The binder covers a patch of an alphaproteobacterial AsnC-family transcriptional regulator where an acidic helix lies beside exposed hydrophobic side chains and the edge of a strand.

Target sequence: MSITEKDDQLINVLRENARMSVTDIASTLGVSRSTAQKRLEKIEEAGVISSYTVVLSEAYQKARVRAHISVTLDAKKTHSVIAKIKDNTSVEEIHSVSGDYDLIVIVSSTTVEMLDKAIDGLIEIDGVERTSTAVILSTKLKR

The starting design, an 88-residue minibinder: SNYRYREFVLLDDDGNIVAGAETFPEVLNRLDDILDRRRARDPDALRGRRFFIFYRETEKVYVVDPETLELNRYPAEDRHPDILAMFQ

Co-folded model of the target and the binder:
Amino acid sequence: MSITEKDDQLINVLRENARMSVTDIASTLGVSRSTAQKRLEKIEEAGVISSYTVVLSEAYQKARVRAHISVTLDAKKTHSVIAKIKDNTSVEEIHSVSGDYDLIVIVSSTTVEMLDKAIDGLIEIDGVERTSTAVILSTKLKR
Amino acid sequence: SNYRYREFVLLDDDGNIVAGAETFPEVLNRLDDILDRRRARDPDALRGRRFFIFYRETEKVYVVDPETLELNRYPAEDRHPDILAMFQ
Repeated sequence: MSITEKDDQLINVLRENARMSVTDIASTLGVSRSTAQKRLEKIEEAGVISSYTVVLSEAYQKARVRAHISVTLDAKKTHSVIAKIKDNTSVEEIHSVSGDYDLIVIVSSTTVEMLDKAIDGLIEIDGVERTSTAVILSTKLKR
Repeated sequence: SNYRYREFVLLDDDGNIVAGAETFPEVLNRLDDILDRRRARDPDALRGRRFFIFYRETEKVYVVDPETLELNRYPAEDRHPDILAMFQ
């Protein structure tokens, strides 16, 4: 699928403000609302825009509680366990690992209560046998 | 020390209040600083030690192993009634 100059113009508008209304997009591009809507749908349906997300402030990220949770699980239930872990919005990363544990789960939450809930939620998943939580005191480097 | 009245109070395993903060991430940062200073003076200073974080709002106690950073939660099973008693 090829990206036209008009498609690039729309993408650049969204890069500046992804919450802009279709009416405001149309006004910015100098086209009708129906034309802006069709272009937006084309780009989204083509998968050019993978997802919409937010960029959190540095201050907000520093105020979060972060932890590494090591998990052992019943090998027969690996896929169902991972699927259920993905449903937890406090989970940032899931890694299959070798060694004494099967998964490492990275969690981030705003409060210790939400960390407790994330830990409890992991323990309660059918197929999870054991967890061990290491709290991150501070991050010394992130590339 | 005014740490006693903070939302999160950090204690060593001798029962001394060594820090206090209004948020959990902040008290963890305070713990990190304490661990760095103790290791700098004596690399073996943390062997066999534990640190306790008292959360005033919920009265839960979190226990951190300073060598592994393993976090244990002892709020509901009366494992730390002695710490609860310290805060009357």

Every structure and outcome here is a computational judgment of a modelled interface, not a measurement. Each mutant carries replacements in the binder and is compared with the incumbent, the best design so far.

Binder Phe24 rests against target Val65 and Val112, while binder Tyr62 touches Val112 and hydrogen-bonds to target Asp116. Could F24V/Y62N weaken the interaction?

Prediction: Yes, severely. The mutant cannot be placed reliably. Shrinking both aromatic residues probably uncovers Val112, though their effects cannot be separated.

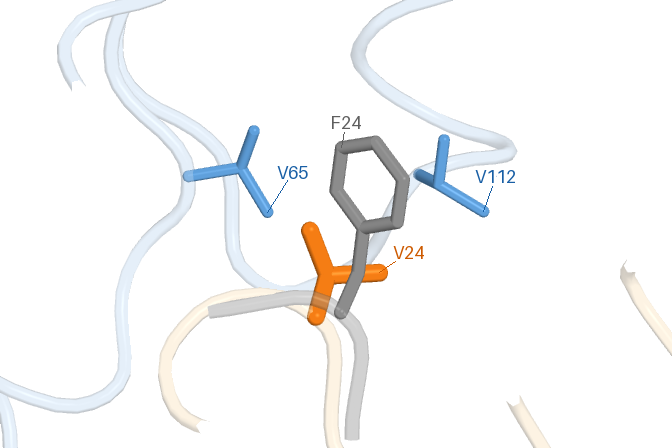
F24V laid onto the earlier design's pose near target Val65 and Val112, with the old side chain gray, the new one orange and target residues blue. These views use one predicted model apiece and draw its polar contacts as dashes; the description keeps to bonds found in a majority of the models.

Binder Asn29 grazes target Leu137 and Ser138. Binder Leu69 and Leu71 make backbone hydrogen bonds to target Val135 and Thr133, and Leu69 also touches Leu137. How does N29L/L69D/L71Q compare in predicted affinity?

Prediction: It falls short, with no dependable binding geometry. Putting a charge beside hydrophobic Leu137 may be costly.

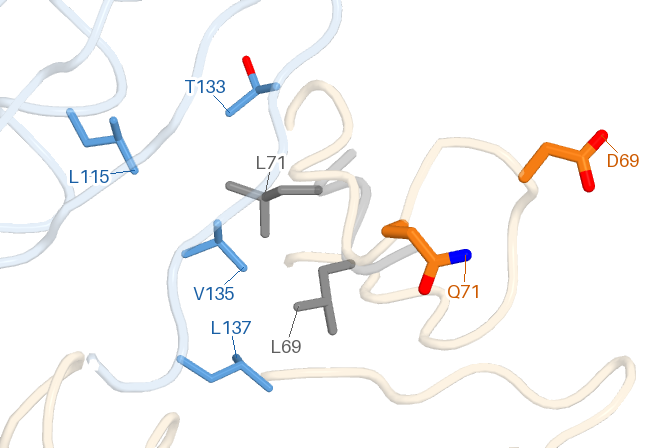
L69D and L71Q laid onto the earlier design's pose near target Thr133, Val135 and Leu137.

Binder Leu69 meets the target through both backbone and side chain, whereas loop residue His80 has no steady contact. Would L69G/H80Y be preferred?

Prediction: Yes, it binds better and becomes the incumbent. Gly69 keeps the backbone bond to target Val135, and binder Leu71 now leans on target Thr133. Tyr80 stays clear. The leucine at 69 seems dispensable, but the contacts hardly explain the gain.

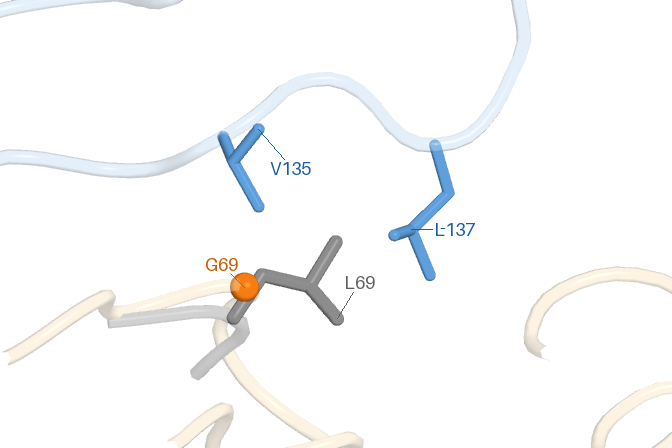
L69G beside target Val135 and Leu137.

Binder Phe24 covers the target's two valines, Leu35 brushes target Leu137, and Arg73 touches target Ile119 and forms salt bridges with Asp116 and Asp120. What does F24Y/L35I/R73D do to predicted affinity?

Prediction: It falls sharply, and the model finds no convincing placement. Aspartate facing two target aspartates suggests charge repulsion, although the other replacements may contribute.

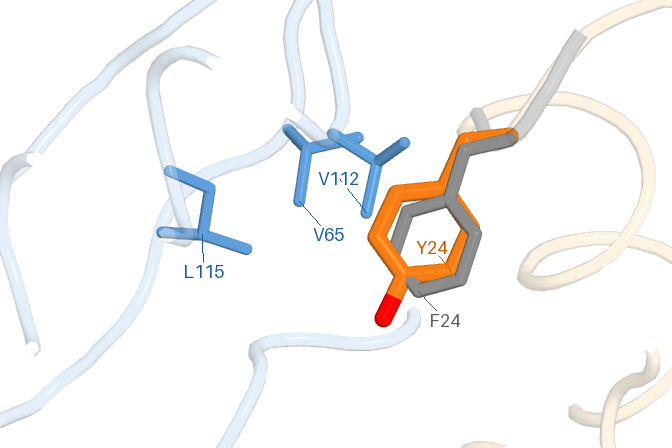
F24Y near target Val65, Val112 and Leu115.

Besides Phe24 on the valines, the binder has Asp36 paired with target Lys140 and Leu71 against target Thr133 and Val135. Does F24Y/D36P/L71E damage the interface?

Prediction: Yes, binding likely suffers. Tyr24 keeps both valine contacts and Glu71 its backbone bond, but the salt bridge disappears. Proline may also disturb the binder's helix, and glutamate is a poor match for valine.

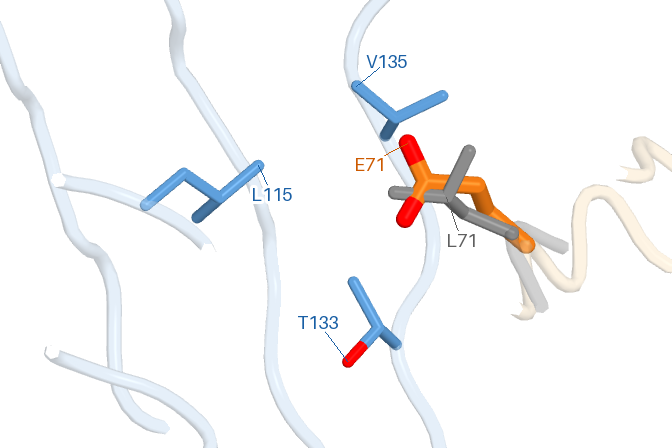
L71E near target Leu115, Thr133 and Val135.

Binder Asn29 now hydrogen-bonds to the backbone of target Lys62. Binder Asp32 touches target Leu137, hydrogen-bonds to Ser138 and pairs with Lys140, while binder Phe52 has no lasting contact. Is binding gained or reduced with N29H/D32S/F52I?

Prediction: Gained, and this mutant takes over. His29 lies against Lys62, Ser32 keeps all but the salt bridge, and binder Leu28 reaches target Val65. A small neutral residue may sit more easily beside Leu137, though the credit cannot be assigned.

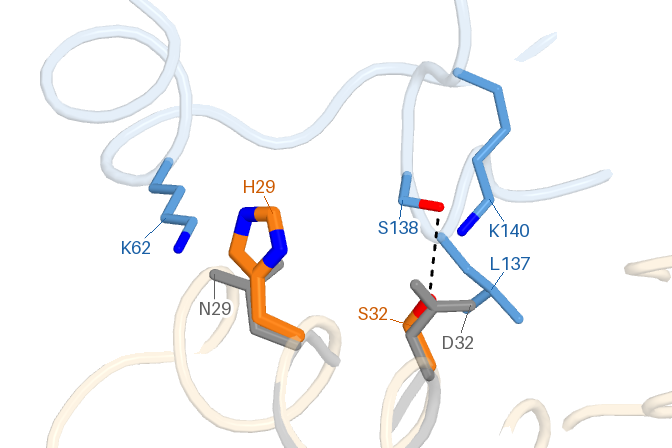
D32S and N29H with target Lys62, Leu137, Ser138 and Lys140.

Binder His29 touches target Lys62, and binder Tyr55 covers target Val112 and Glu113, hydrogen-bonding to the latter. Could H29Q/Y55A weaken the interaction?

Prediction: Yes, it likely does. Gln29 only skims target Leu137 and Ser138, and Ala55 loses contact. Removing tyrosine's ring and hydroxyl together is a plausible cause.

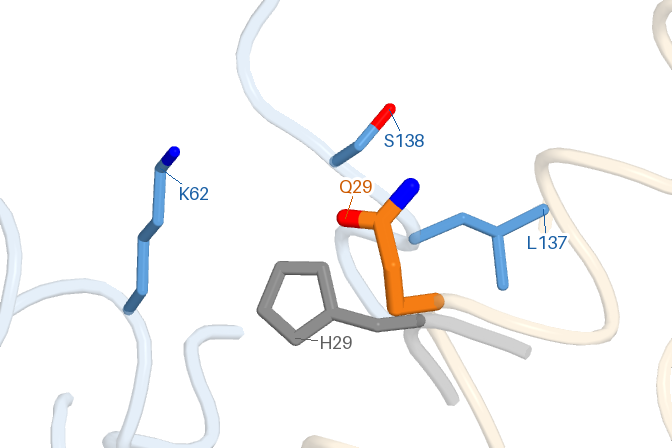
H29Q near target Lys62, Leu137 and Ser138.

Binder loop residue Glu57 sits near the similarly charged target Glu113, and binder Pro75 makes no regular contact. How does E57P/P75M compare in predicted affinity?

Prediction: It outperforms the incumbent and replaces it. Neither new residue settles against the target, but binder Phe24 now reaches target Leu115. Relief of charge repulsion may explain the improvement.

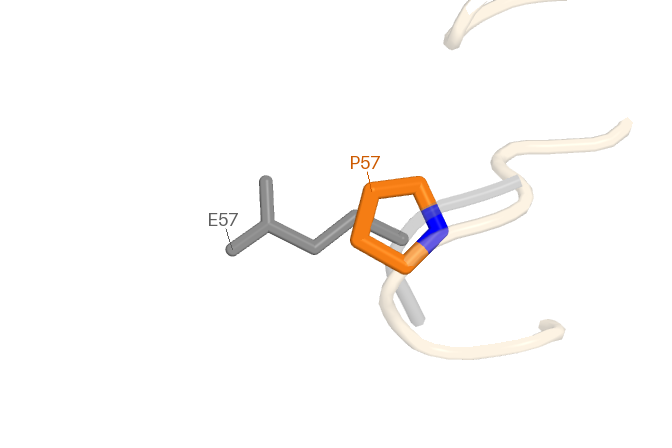
E57P, with no target residue close enough to draw.

Binder Phe24 spans target Val65, Val112 and Leu115, and binder Lys60 forms a salt bridge with target Asp116. Would F24I/K60Q be preferred?

Prediction: No, the incumbent binds better. Ile24 touches target Thr111 and Val112 but misses Val65 and Leu115, and Gln60 hardly reaches Asp116. Both shorter hydrophobic reach and lost charge could matter.

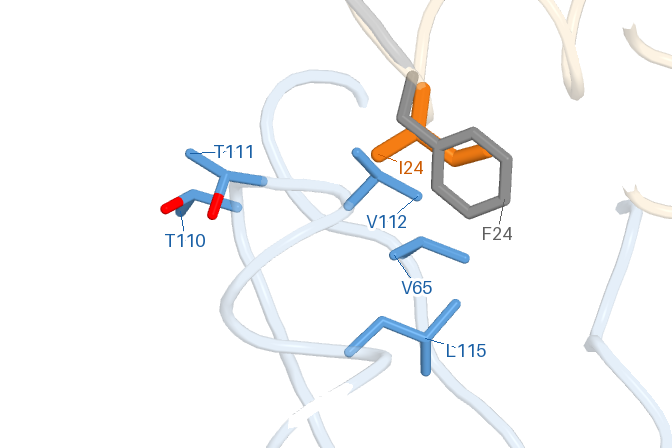
F24I with target Val65, Thr111, Val112 and Leu115.

Binder Glu26 has no stable target contact, while His29 rests on target Lys62. How does predicted affinity change with E26A/H29N?

Prediction: It holds steady, so the incumbent stays. Asn29 regains its hydrogen bond to the Lys62 backbone, suggesting that histidine was not essential to the earlier gain.

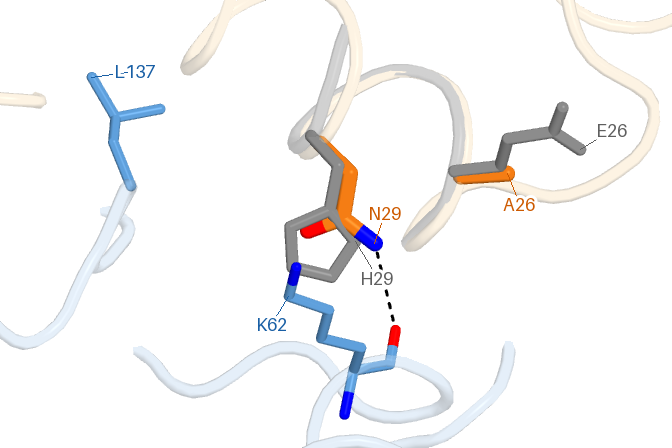
H29N and E26A near target Lys62 and Leu137.

In the binder, Ala19 lacks a steady contact, Leu28 touches target Val65 and Val135, and Leu35 just brushes target Leu137. Does A19G/L28I/L35A damage the interface?

Prediction: No, binding likely benefits, and all three replacements carry forward. Ile28 adds Leu137 to its contacts. Binder Leu31 also reaches Leu137, Phe24 gains target Thr111, and Pro25 regains Val65. Gly19 and Ala35 stay out of contact, so the gain may reflect a snugger fit of the binder's helix.

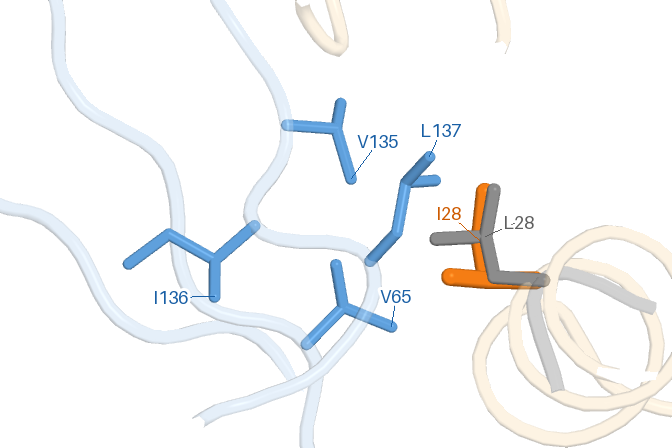
L28I with target Val65, Val135 and Leu137.

Binder His29 touches target Lys62, while binder Tyr55 and Tyr62 flank target Val112 and hydrogen-bond to Glu113 and Asp116, respectively. Is binding gained or reduced with H29Y/Y55H/Y62L?

Prediction: Reduced. Tyr29 still meets Lys62 and Leu62 still meets Val112, but His55 makes only glancing contact. Both hydrogen bonds to the acidic helix vanish, a likely source of the loss.

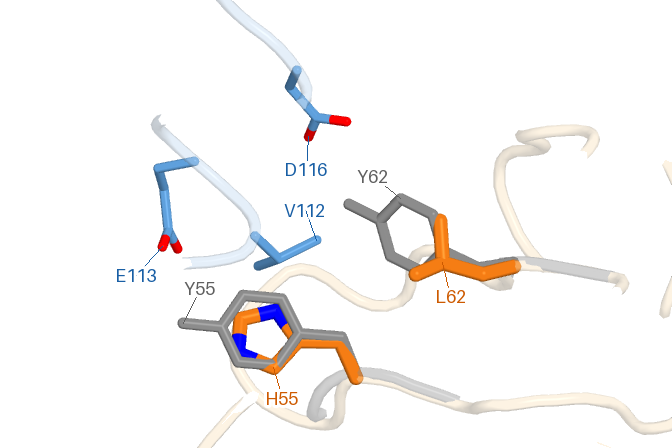
Y55H and Y62L facing target Val112, Glu113 and Asp116.

Binder His29 lies against target Lys62, and binder Lys60 pairs with target Asp116. Could H29F/K60R weaken the interaction?

Prediction: Unlikely; it stays similar, and the incumbent remains. Phe29 drops the Lys62 contact, while Arg60 preserves the salt bridge. Either positive side chain appears to serve at 60.

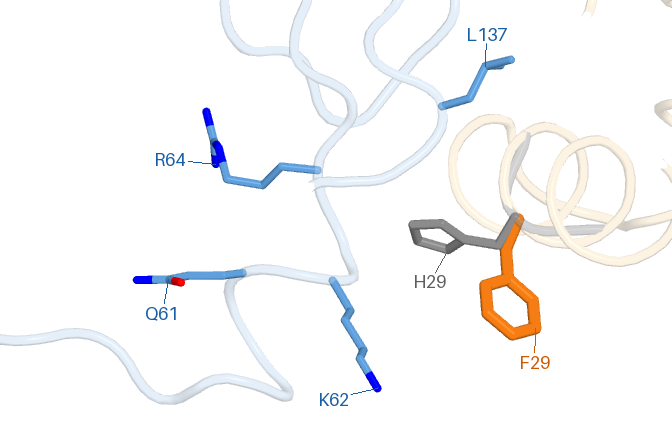
H29F near target Lys62, Arg64 and Leu137.

Binder Tyr55 engages target Val112 and Glu113, while binder Leu71 touches target Val135 and bonds to Thr133 through its backbone. How does Y55V/L71N compare in predicted affinity?

Prediction: It falls short. Asn71 retains both interactions, but Val55 loses its hold on the target. Valine is probably too short to stand in for tyrosine.

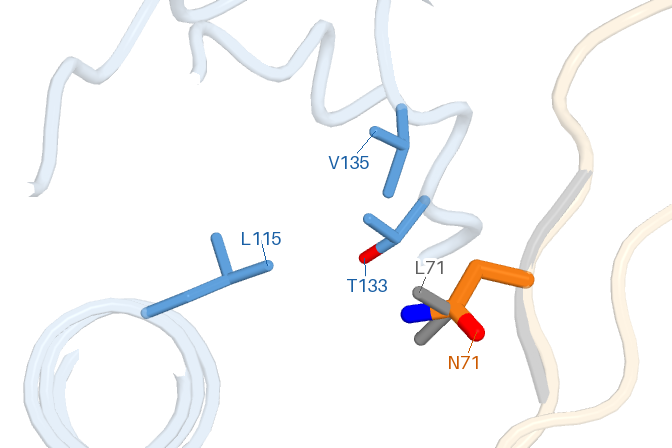
L71N near target Leu115, Thr133 and Val135.

Binder Ser32 sits against target Leu137, and binder Tyr55 against target Val112 and Glu113. Would S32F/Y55H be preferred?

Prediction: No, the incumbent binds better. His55 again scarcely reaches its partners. Phe32 touches Leu137, but binder Ile28 and Leu31 no longer do, so its bulk may push the helix away.

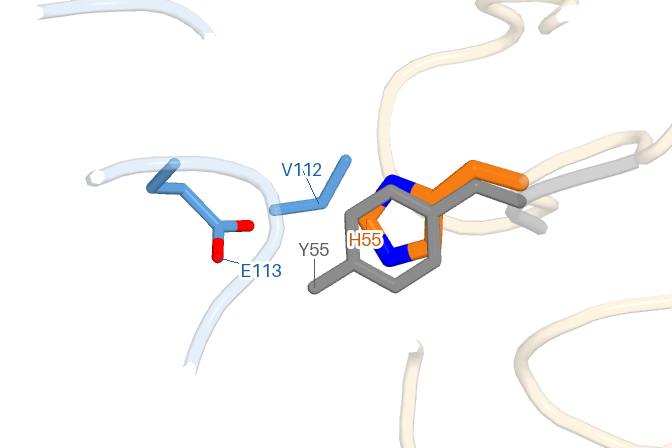
Y55H facing target Val112 and Glu113.

Binder His29, Ser32 and Leu71 lie against target Lys62, Leu137 and Val135, respectively. What happens to predicted affinity with H29W/S32I/L71H?

Prediction: It falls. Those contacts survive, and His71 adds side-chain contacts with target Leu115 and Thr133. However, binder Ile28 and Leu31 again leave Leu137, and Asp36 parts from target Lys140. The repeated loss points to crowding at 32.

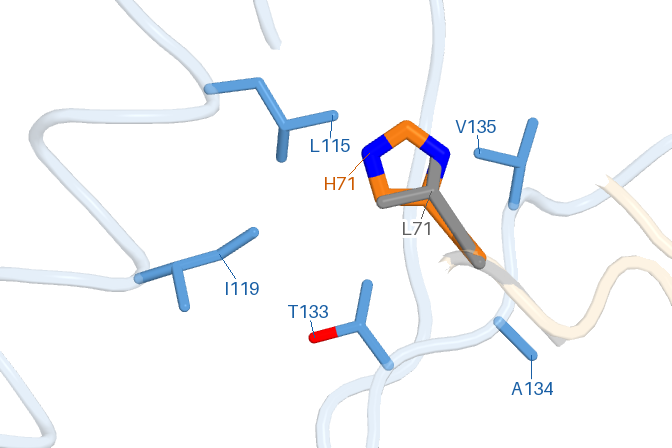
L71H with target Leu115, Thr133 and Val135.

Binder Phe24 nestles among target Val65, Thr111, Val112 and Leu115, and binder Val64 lightly touches target Leu137. Does F24L/V64I damage the interface?

Prediction: No, binding likely holds, leaving the incumbent in place. Leu24 keeps all of those partners and Ile64 stays marginal. Position 24 seems to need hydrophobic reach more than an aromatic ring.

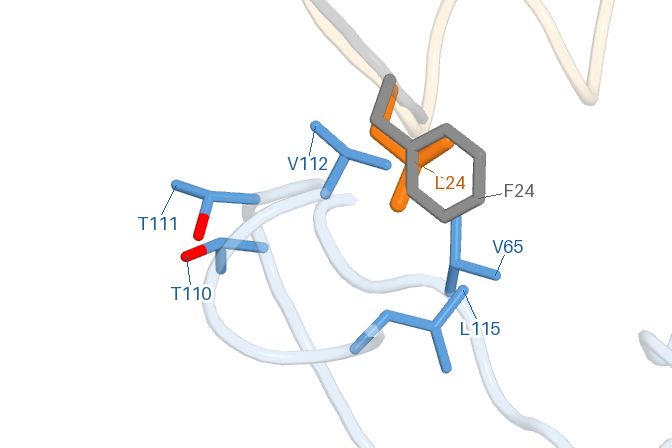
F24L with target Val65, Thr111, Val112 and Leu115.

Binder Asp36 pairs with target Lys140, and binder Asp65 grazes target Leu137. Is binding gained or reduced with D36Y/D65N?

Prediction: Neither, and the incumbent stands. Both new residues lack steady contacts. The salt bridge thus looks expendable, so its loss alone probably does not explain the decline of the Pro36 mutant.

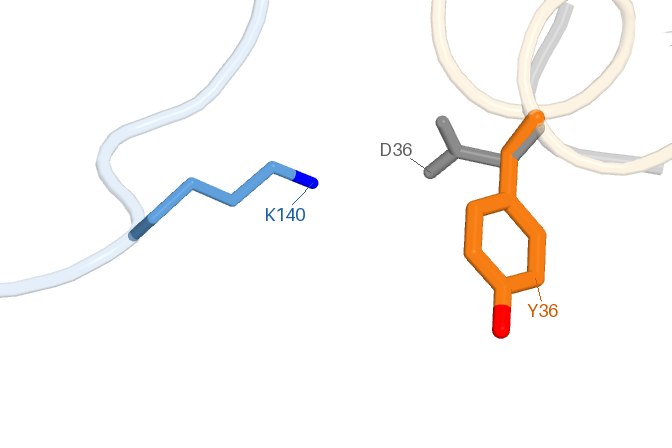
D36Y near target Lys140.

The best design combines L69G/H80Y, N29H/D32S/F52I, E57P/P75M and A19G/L28I/L35A. Its modelled interface is confident, and it is predicted to bind far better than the starting design.

Final sequence: SNYRYREFVLLDDDGNIVGGAETFPEVIHRLSDIADRRRARDPDALRGRRFIIFYRPTEKVYVVDPETGELNRYMAEDRYPDILAMFQ

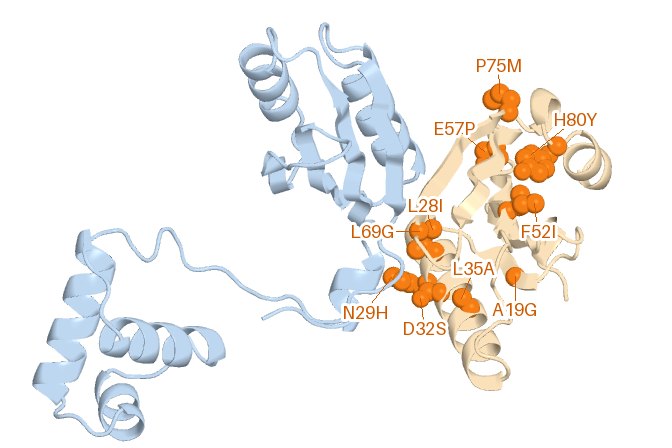
The final complex, with the target pale blue, the binder pale orange and side chains that differ from the start as orange spheres.

Because replacements always came in groups, the preferences at single positions are inferences. Over the target's Val65, Val112, Val135 and Leu137, the predictions favor close hydrophobic cover: phenylalanine or leucine at binder position 24, isoleucine at 28 and leucine at 31, with a small serine at 32 leaving them room. Along the target's strand, they favor backbone pairing from binder positions 69 and 71, with glycine sufficient at the first and leucine retained at the second.

Facing the target's Glu113, Asp116 and Asp120, the predictions favor binder tyrosines at 55 and 62, lysine or arginine at 60, and arginine at 73. Positions 29 and 36 appear more forgiving. They argue against acidic residues near that helix, valine or isoleucine at 24, bulk at 32, proline at 36, and shortening either tyrosine.